# Editing a Nanobody Against an Arc Family DNA-Binding Protein

The target is an Arc family DNA-binding protein from Eubacteriales, possibly one domain of a longer chain.

Target sequence: MAFKKKEDAIAYQNKYIAKTYDRINLVVPKGEKARIKSHADECGESVNAFINRAIQNQMEQDDECHEE

Starting nanobody, with residues numbered sequentially along the chain: EVQLLESGGGLVQPGGSLRLSCAASGRSIRGFIMAWFRQAPGKERELVSEISSIGITIYADSVKGRFTISRDNSKNTLYLQMNSLKPEDTAVYYCNALSFDIDGYDAYWGQGTLVTVSS

Predicted structure:
């Protein structure tokens, strides 16, 4: 059944998020938060989605590096 | 603001198949984590499957190998292909869209579509 109250939907969502996702404290230089947000907006995605995509791409690139 | 509308539910015999759709409007789902949840009478709502904005999928153990989640960002639609249906799959199925912000998140739910698996 659909949630009867908006607050019940929020409570369920918070519980699901807490169970399912890790949180990382990221710091950036002053001004970079706005730049990152603008870039993500131009790509049509959230800042969180952009950062996760960048992390995945970089990890894949690093895994392909076998110079040694 | 995102509105989600599920469709494709119905009555099906055990072993049958159904394909659920969730049409989104208001915003593109491109940056959203999309998911299907279900709730049987008298039970808690539970995750069925989730697909990230980059296509990484997660399935509940009870549906692995039988259900397939997919998304088509160009049609702004989420899908759930349900095969080999069992009576225990009977539930209202809900679409969920989740987007994390720097300071929180946006989340949206559909109204649900009923799936009944009965002989």
């Amino acid at each position: 059944m659909a949630f009867k109250k908006k607050e019940d939907a929020i409570a369920y969502q918070n519980k699901y998020i807490a169970k399912t996702y890790d949180r990382i404290n990221l710091v950036v230089p002053k001004g970079e938060k706005a730049r990152i947000k603008s870039h993500a907006d131009e790509c049509g995605e959230s800042v969180n989605a952009f950062i996760n995509r960048a992390i995945q791409n970089q990890m894949e690139q690093d895994d392909e590096c076998h110079e040694e | 603001e995102v509105q989600l509308l599920e469709s494709g539910g119905g009555l099906v015999q055990p072993g049958g198949s159904l394909r659920l759709s969730c049409a989104a409007s208001g915003r593109s789902i491109r940056g959203f984590i999309m998911a299907w949840f279900r709730q049987a009478p008298g039970k808690e709502r539970e995750l069925v499957s989730e697909i990230s904005s980059i296509g990484i999928t997660i399935y509940a153990d009870s549906v692995k190998g039988r259900f397939t989640i997919s998304r088509d960002n160009s049609k702004n639609t989420l899908y759930l292909q349900m095969n080999s249906l069992k009576p225990e799959d009977t539930a209202v199925y809900y679409c969920n869209a989740l987007s994390f912000d720097i300071d929180g998140y946006d989340a949206y739910w559909g109204q649900g579509t009923l799936v009944t698996v009965s002989s």

Every structure and every gain or loss in binding below was computed, not measured: a structure prediction model judged the interface of each variant.

## S99A and Y105K

The first candidate carried two edits in CDR3, S99A and Y105K. In the starting design, the binder's S99 only grazed target S46. Y105 did much more: its ring lay against target Q13, N14 and I17, and it hydrogen-bonded to N14.

The pair was predicted to bind worse, so the starting design remained the baseline. The model found no dependable placement for either new side chain, so there are no new contacts to read. Lysine has no aromatic ring to lay over the Q13, N14 and I17 patch, which may explain part of the loss.

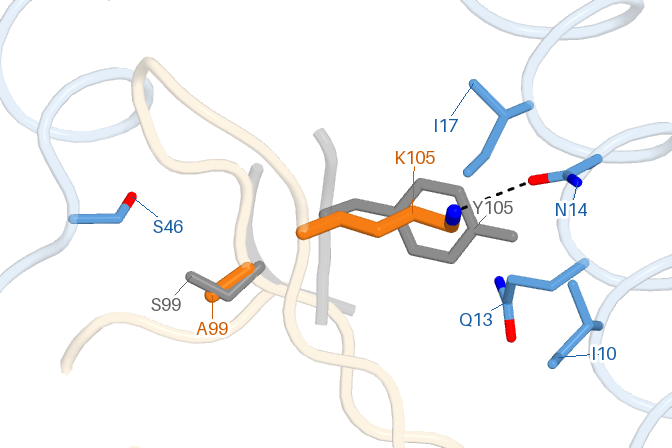
Close-up of Y105K and S99A, with the old side chains gray, the new ones orange and target residues I10, Q13, N14, I17 and S46 blue. In every panel, a dashed line is a polar contact in that particular model; the description keeps to bonds found in a majority of the models.

## R30S and I56R

The next candidate edited two other loops, with R30S in CDR1 and I56R in CDR2. The binder's R30 side chain hydrogen-bonded to the backbone of target C43, while I56 lightly met Q56.

This candidate was expected neither to help nor to hurt noticeably, and the baseline stood. S30 made only slight contact with target G44, and R56 held no lasting contact. The arginine's bond to C43 probably contributed little, unless the two edits offset each other.

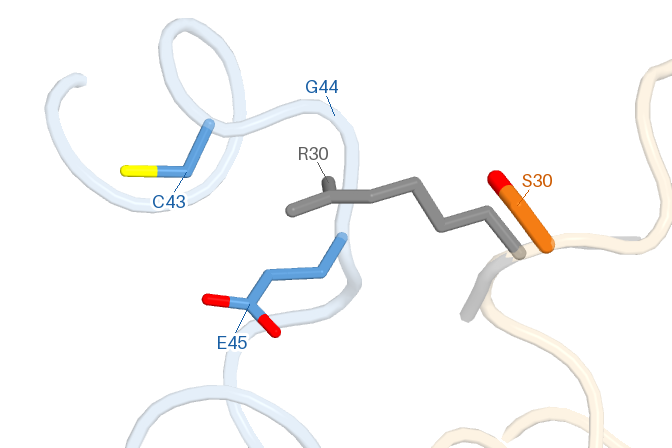
Close-up of R30S beside target residues C43, G44 and E45.

## N96A and Y105K

Y105K came up again, this time with N96A, also in CDR3. The binder's N96 hydrogen-bonded to target Q13, next to the patch where Y105 touched Q13, N14 and I17 and bonded to N14.

The candidate was predicted to bind much worse, and the baseline was unchanged. Again the model gave no trustworthy placement for the new side chains. Alanine cannot make a side-chain hydrogen bond, so this pair likely gave up polar contacts to Q13 and N14 together, though the shares of the two edits cannot be separated.

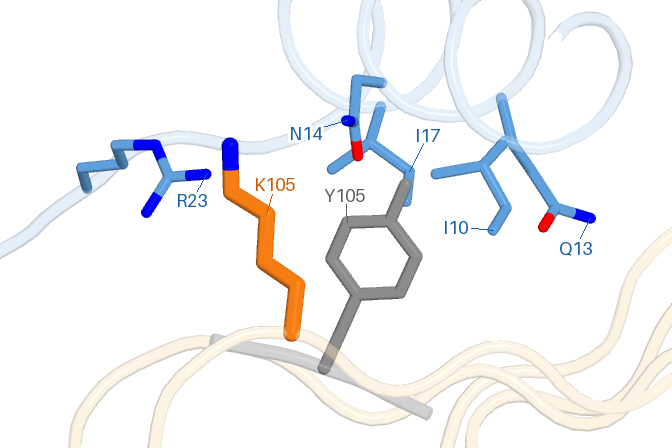
Close-up of Y105K near target residues I10, Q13, N14, I17 and R23.

## S99W and F100L

Here two neighbors in CDR3 changed, S99W and F100L. S99 still only brushed target S46. F100 sat against target I17, Y21 and N48, and its backbone hydrogen-bonded to S46.

The candidate was predicted to bind more tightly, and both edits went into the new baseline. W99 now covered target E45 and S46. L100 kept I17, Y21 and the backbone bond to S46 but gave up N48. Nearby, D101 gained contact with S46 and a side-chain bond to the backbone of V47, L98 reached Q13, and I102 let go of K33. The likeliest reason is the large surface tryptophan added where serine had offered little, but the edits were not tested apart.

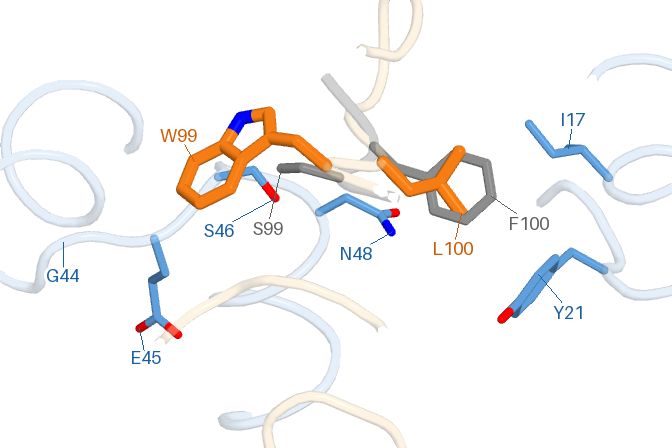
Close-up of F100L and S99W with target residues I17, Y21, G44, E45, S46 and N48.

## W99Y and L100A

The same two positions changed again, to W99Y and L100A. In the baseline, W99 lay over target E45 and S46, and L100 filled the space beside I17 and Y21 while its backbone bonded to S46.

This was predicted to bind much worse, and W99 and L100 stayed. The model could not place the new residues reliably. Both edits removed bulk, and alanine in particular offers far less greasy surface to I17 and Y21, a plausible cause that the pairing leaves unproven.

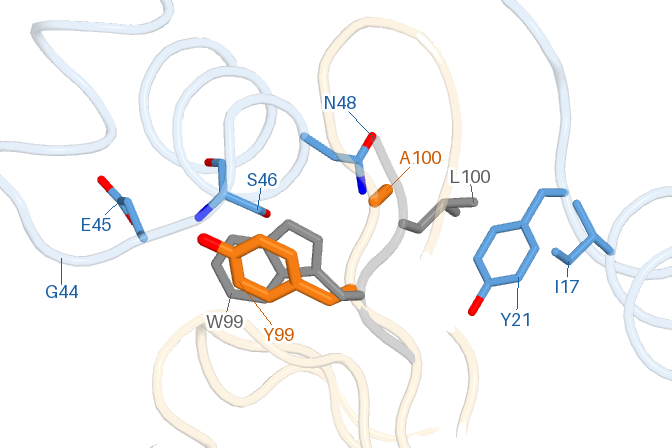
Close-up of L100A and W99Y with target residues I17, Y21, G44, E45, S46 and N48.

## I102F and A107G

Further along CDR3, this candidate combined I102F with A107G. The binder's I102 nestled against target V47 and N48, and A107 rested on Q13.

The pair was expected to hurt badly, and the baseline held. F102 touched K33, I36 and V47, while G107 kept only a faint contact with Q13. L100 moved off I17 and Y21 and onto N48, where its backbone also bonded to the N48 backbone. D101 left S46 and formed a salt bridge with K37. The larger ring at 102 may have disturbed its neighbors, and the new contacts evidently did not compensate in the model.

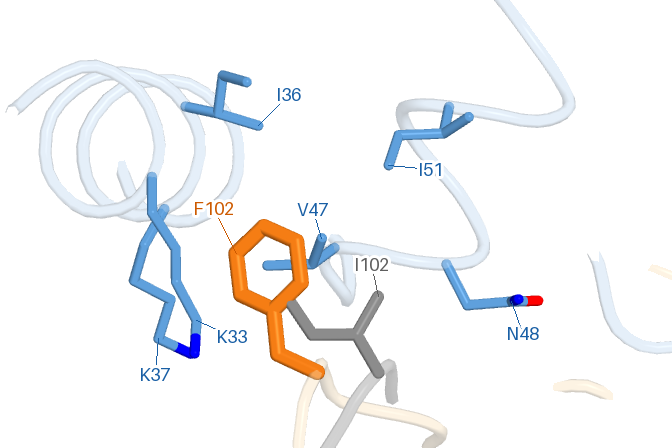
Close-up of I102F among target residues K33, I36, K37, V47, N48 and I51.

## R30S and L100F

This candidate paired R30S in CDR1 with L100F in CDR3, which restored the starting residue at 100 beside the newer W99. R30 bonded to the backbone of target C43, and L100 sat against I17 and Y21 with its backbone bonded to S46.

It was predicted to bind worse, and the baseline did not move. F100 kept the leucine's contacts and added N48, and I102 regained K33. However, D101 lost S46 and its bond to the V47 backbone, L98 lost Q13, and S30 only skimmed G44. The bulkier phenylalanine may have cost more around it than it gained. R30S had looked nearly neutral beside I56R, which points toward position 100 without proving it.

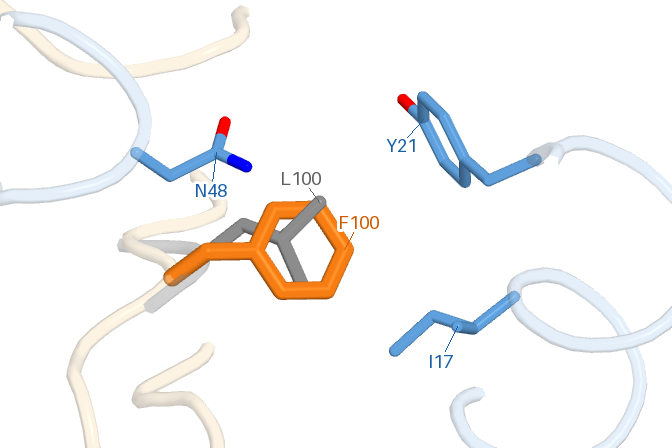
Close-up of L100F with target residues I17, Y21 and N48.

## I54T and I58R

Both edits fell in CDR2, I54T and I58R. The binder's I54 lay against target R53, and I58 had a marginal contact with T20.

The candidate was predicted to bind better, and T54 and R58 joined the baseline. T54 stayed against R53 and hydrogen-bonded to Q56, while R58 hydrogen-bonded to Y16. A salt bridge between the binder's D103 and target K33 was lost. Polar side chains probably suited these spots because they could form hydrogen bonds that isoleucine cannot, though the pair does not show which edit mattered more.

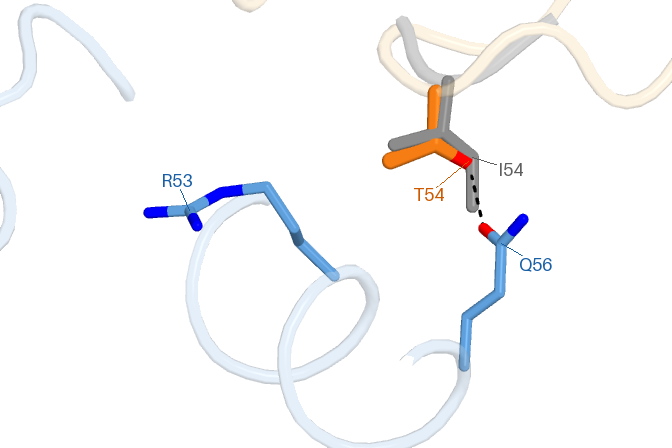
Close-up of I54T beside target residues R53 and Q56.

## T54I and L100F

This candidate undid one recent edit with T54I and again placed phenylalanine at 100 with L100F. T54 touched target R53 and bonded to Q56. L100 held I17 and Y21, with its backbone bonded to S46.

It was predicted to bind much more weakly, so T54 and L100 were kept. I54 sat against R53 and Q56, and F100 again added N48. I102 gained K33 and K37, and D103 recovered its salt bridge with K33. Yet D101 lost S46 and its bonds to the backbones of V47 and N48. As in the earlier L100F candidate, contacts around D101 were lost, which may be the price of the larger side chain.

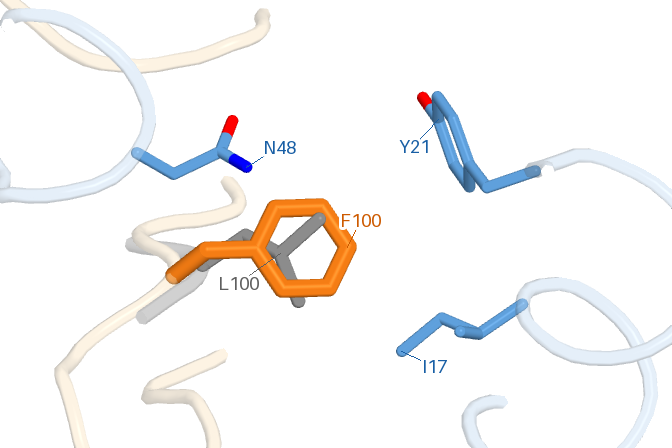
Close-up of L100F with target residues I17, Y21 and N48.

## R30G and I102V

The next candidate joined R30G in CDR1 to I102V in CDR3. R30 bonded to the backbone of target C43 but also sat near R53, which carries the same positive charge. I102 lay against V47 and N48.

Predicted binding was essentially level with the baseline, which was retained. G30 made no lasting contact, V102 kept both V47 and N48, and D103 regained its salt bridge with K33. Valine is only slightly smaller than isoleucine and just as greasy, so it probably filled the same role.

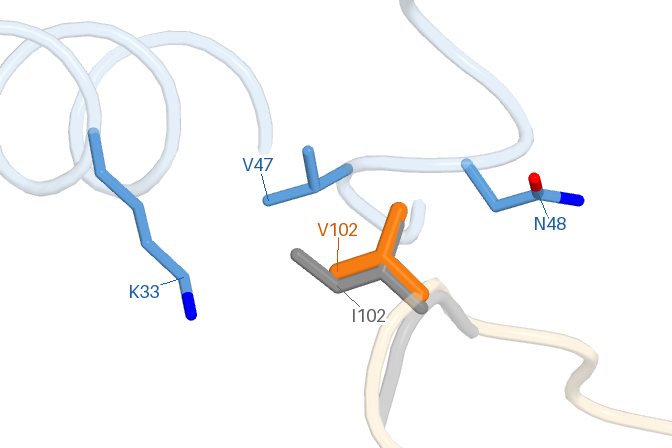
Close-up of I102V with target residues K33, V47 and N48.

## T54I and Y105P

T54I returned, now with Y105P in CDR3. T54 touched target R53 and bonded to Q56. Y105 covered Q13, N14 and I17 and hydrogen-bonded to N14.

The candidate was predicted to bind much worse, leaving the baseline in place. P105 touched only I17, and I54 lay against R53 and Q56. Elsewhere, L100 exchanged Y21 for N48, I102 exchanged N48 for K33, and D101 gained a salt bridge with K37 but lost its bond to the N48 backbone. Proline has neither the ring nor the polar group of tyrosine, so the loss of contact with Q13 and N14 is a reasonable explanation.

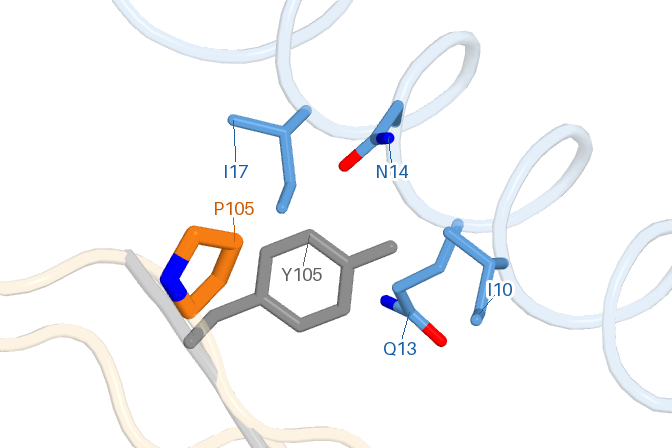
Close-up of Y105P with target residues I10, Q13, N14 and I17.

## T54I and D106E

T54I appeared once more, beside D106E in CDR3. T54 had its contact with target R53 and its bond to Q56, whereas D106 had no lasting contact with the target.

This candidate was predicted to bind about as well as the baseline, which stayed as it was. I54 replaced the hydrogen bond to Q56 with greasy contact, and E106, with the same charge as aspartate, still touched nothing steadily. Threonine's advantage over isoleucine at 54 therefore looks small, unless D106E masked it. That also casts more suspicion on Y105P in the previous candidate.

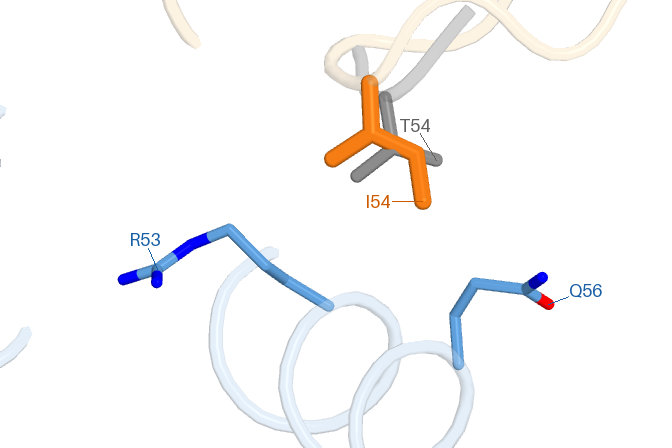
Close-up of T54I with target residues R53 and Q56.

## R58L and D103Y

This candidate combined R58L in CDR2 with D103Y in CDR3. R58 hydrogen-bonded to target Y16, and D103 was only in passing contact with K33.

It was predicted to bind worse, and R58 and D103 remained. L58 merely skirted T20, and Y103 found no lasting partner. Leucine cannot form the side-chain hydrogen bond that arginine made to Y16, which probably accounts for some of the drop.

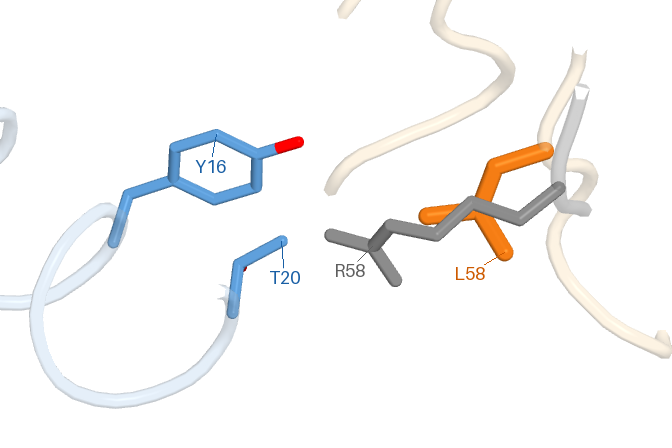
Close-up of R58L with target residues Y16 and T20.

## R30N and D101E

Position 30 changed again, to asparagine, alongside D101E in CDR3. R30 bonded to the backbone of target C43 while sitting close to the like-charged R53. D101 touched S46 and bonded to the backbones of V47 and N48.

The candidate was predicted to bind more tightly, and N30 and E101 entered the baseline. N30 bonded to the backbone of G44. E101 lay against S46 and V47 and kept its bond to the V47 backbone, though not the one to N48. The backbone of I102 also gained a hydrogen bond to R23. Asparagine may have helped by keeping a polar contact without the positive charge near R53, but D101E could equally have contributed.

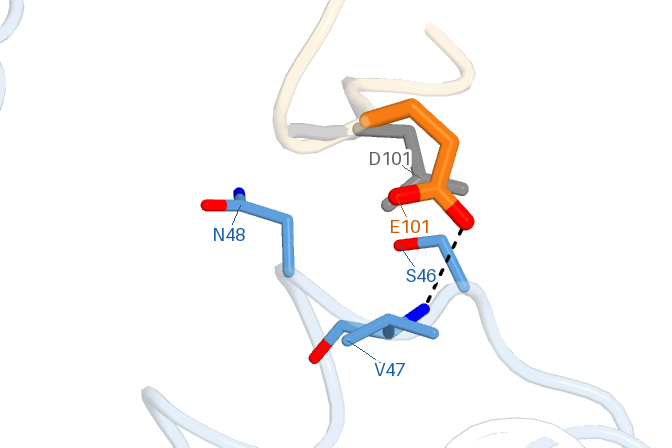
Close-up of D101E with target residues S46, V47 and N48.

## E101A and Y105F

Two CDR3 edits followed, E101A and Y105F. E101 touched target S46 and V47 and bonded to the V47 backbone. Y105 covered Q13, N14 and I17, and its side chain bonded to N14 and to the backbone of I10.

The pair was expected to hurt severely, and the baseline was kept. A101 had no lasting contact. F105 still covered Q13, N14 and I17 but had lost both hydrogen bonds. L98 gained Q13 and L100 swapped Y21 for N48, while I102 lost R23 and N48. Phenylalanine differs from tyrosine only in lacking the hydroxyl, so the ring alone may not be enough at 105, although the loss of E101 clouds that reading.

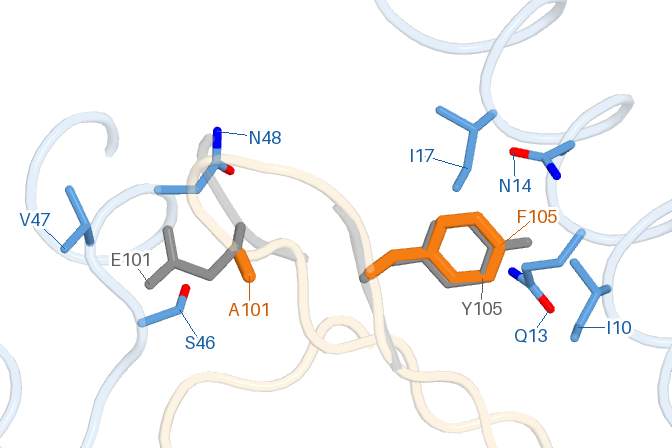
Close-up of Y105F and E101A with target residues I10, Q13, N14, I17, S46, V47 and N48.

## L100Y and Y105L

This candidate put tyrosine at 100 and leucine at 105. L100 touched target I17 and Y21, with its backbone bonded to S46. Y105 had its contacts with Q13, N14 and I17 and its bonds to N14 and the I10 backbone.

It was predicted to bind much worse, and neither edit was carried forward. The model offered no reliable placement for either residue. Leucine cannot supply the ring or the hydrogen bonds of Y105, while tyrosine at 100 is larger and more polar than leucine, so either change could have contributed.

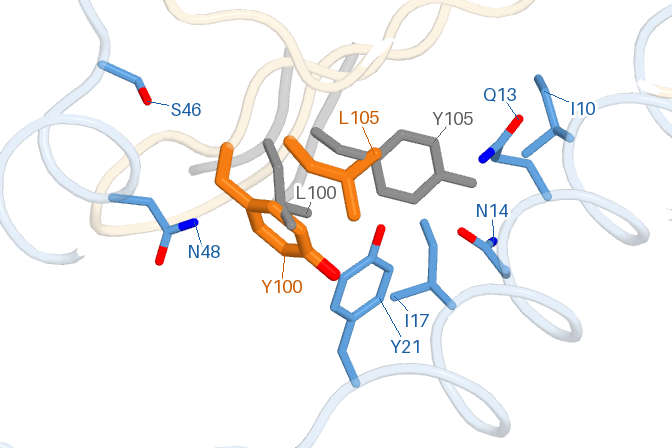
Close-up of L100Y and Y105L with target residues I10, Q13, N14, I17, Y21, S46 and N48.

## I102V and Y105M

I102V returned, now with Y105M. I102 lay against target V47 and N48, and its backbone bonded to R23. Y105 held the same contacts with I10, Q13, N14 and I17 as before.

Predicted binding was worse, and the baseline survived. V102 kept V47 and N48 but lost the backbone bond to R23. M105 touched Q13 and I17 but not N14, and made no hydrogen bonds. L98 gained Q13, and N30 lost its bond to G44. I102V had been almost neutral beside R30G, so the loss of tyrosine's polar group and ring is the likelier cause.

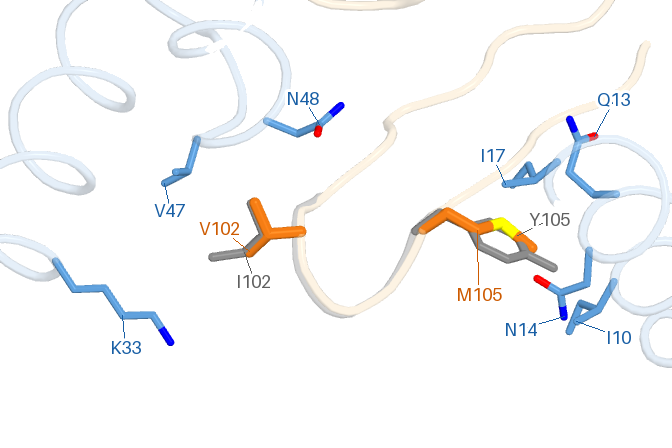
Close-up of Y105M and I102V with target residues I10, Q13, N14, I17, K33, V47 and N48.

## N30V and R58Y

This candidate joined N30V in CDR1 to R58Y in CDR2. N30 bonded to the backbone of target G44, and R58 bonded to Y16.

It was predicted to bind more weakly, so N30 and R58 stayed. V30 had only a weak contact with G44, and Y58 had no lasting contact at all. Two hydrogen bonds disappeared together, a likely reason for the decline, though their separate weights are unknown.

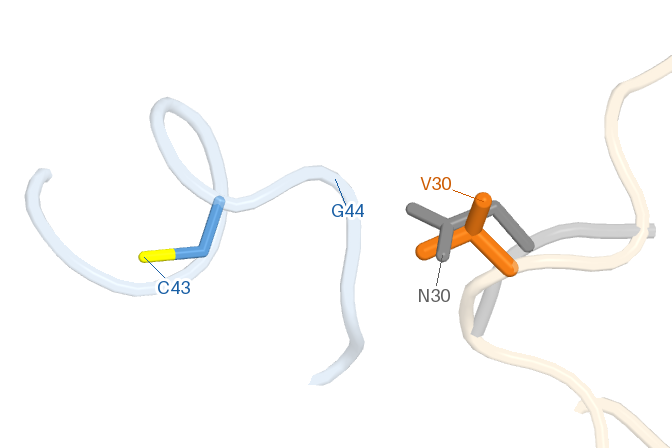
Close-up of N30V with target residues C43 and G44.

## E50Y and E101K

The last candidate changed two acidic residues, E50Y in CDR2 and E101K in CDR3. E50 hydrogen-bonded to target Y16 and Y21. E101 touched S46 and V47 and bonded to the V47 backbone.

The candidate was predicted to bind much worse, and the baseline remained unchanged. The model could not place either new side chain with confidence. E101K reversed the charge at a position that had reached target K37 in some earlier variants, so repulsion may have played a part.

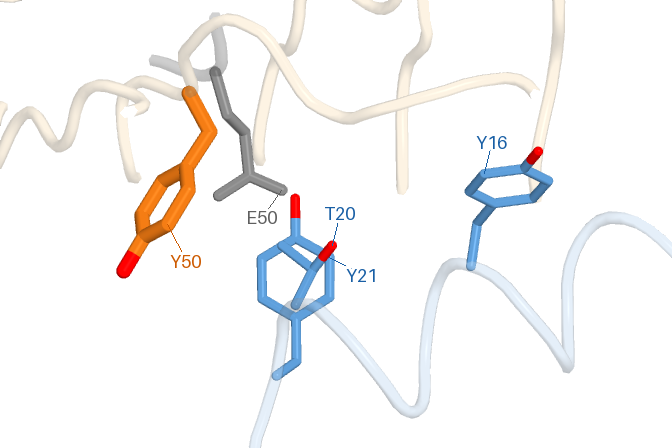
Close-up of E50Y with target residues Y16, T20 and Y21.

## The Final Design

The best design overall was the R30N and D101E candidate. It differed from the start by R30N, I54T, I58R, S99W, F100L and D101E, and was predicted to bind much better than the start, with moderate confidence in the modelled interface.

Final nanobody: EVQLLESGGGLVQPGGSLRLSCAASGRSINGFIMAWFRQAPGKERELVSEISSTGITRYADSVKGRFTISRDNSKNTLYLQMNSLKPEDTAVYYCNALWLEIDGYDAYWGQGTLVTVSS

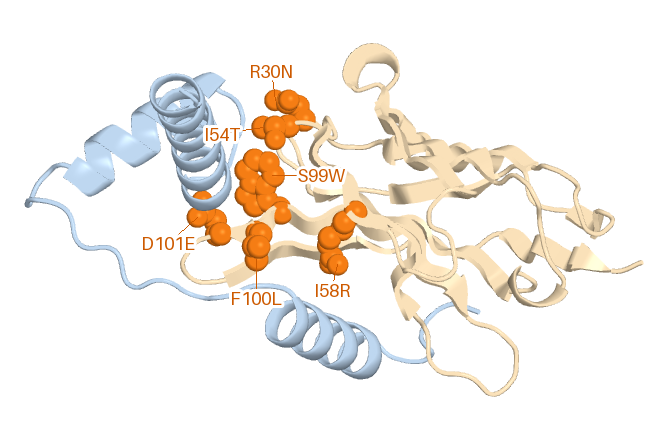
The whole final complex, with the target pale blue, the binder pale orange and the side chains that differ from the start shown as orange spheres.

## What This Target Wants From a Binder

The predictions favor a CDR3 that combines greasy and polar contacts. At 105 they favor tyrosine, which covers Q13, N14 and I17 while bonding to N14 and the I10 backbone. Lysine, proline, phenylalanine, leucine and methionine all appeared there in weaker candidates. Each came with another edit, but the pattern is the most consistent of the run.

At 100, leucine is favored against I17 and Y21; phenylalanine, alanine and tyrosine all sat in poorer pairs. Tryptophan at 99, over E45 and S46, belongs to the same favored pair. At 101 an acidic residue looks best, since alanine and lysine both came with large predicted losses. Position 102 seems to want a modest greasy side chain: valine was tolerated in one pair, while phenylalanine came with a large loss.

In CDR2, arginine at 58 is favored for its bond to Y16, and leucine and tyrosine are better avoided. Glutamate at 50, bonded to Y16 and Y21, is worth keeping, though it was tested only once and in a pair. Threonine and isoleucine look nearly interchangeable at 54. In CDR1, position 30 is more forgiving, with a small polar asparagine in the best design.

The framework residues F37, R45, L47, Y94 and W109 also touch the target, mostly around M1, F3, Y12 and Y16. They were never edited, so their importance is untested, and keeping them is the cautious choice.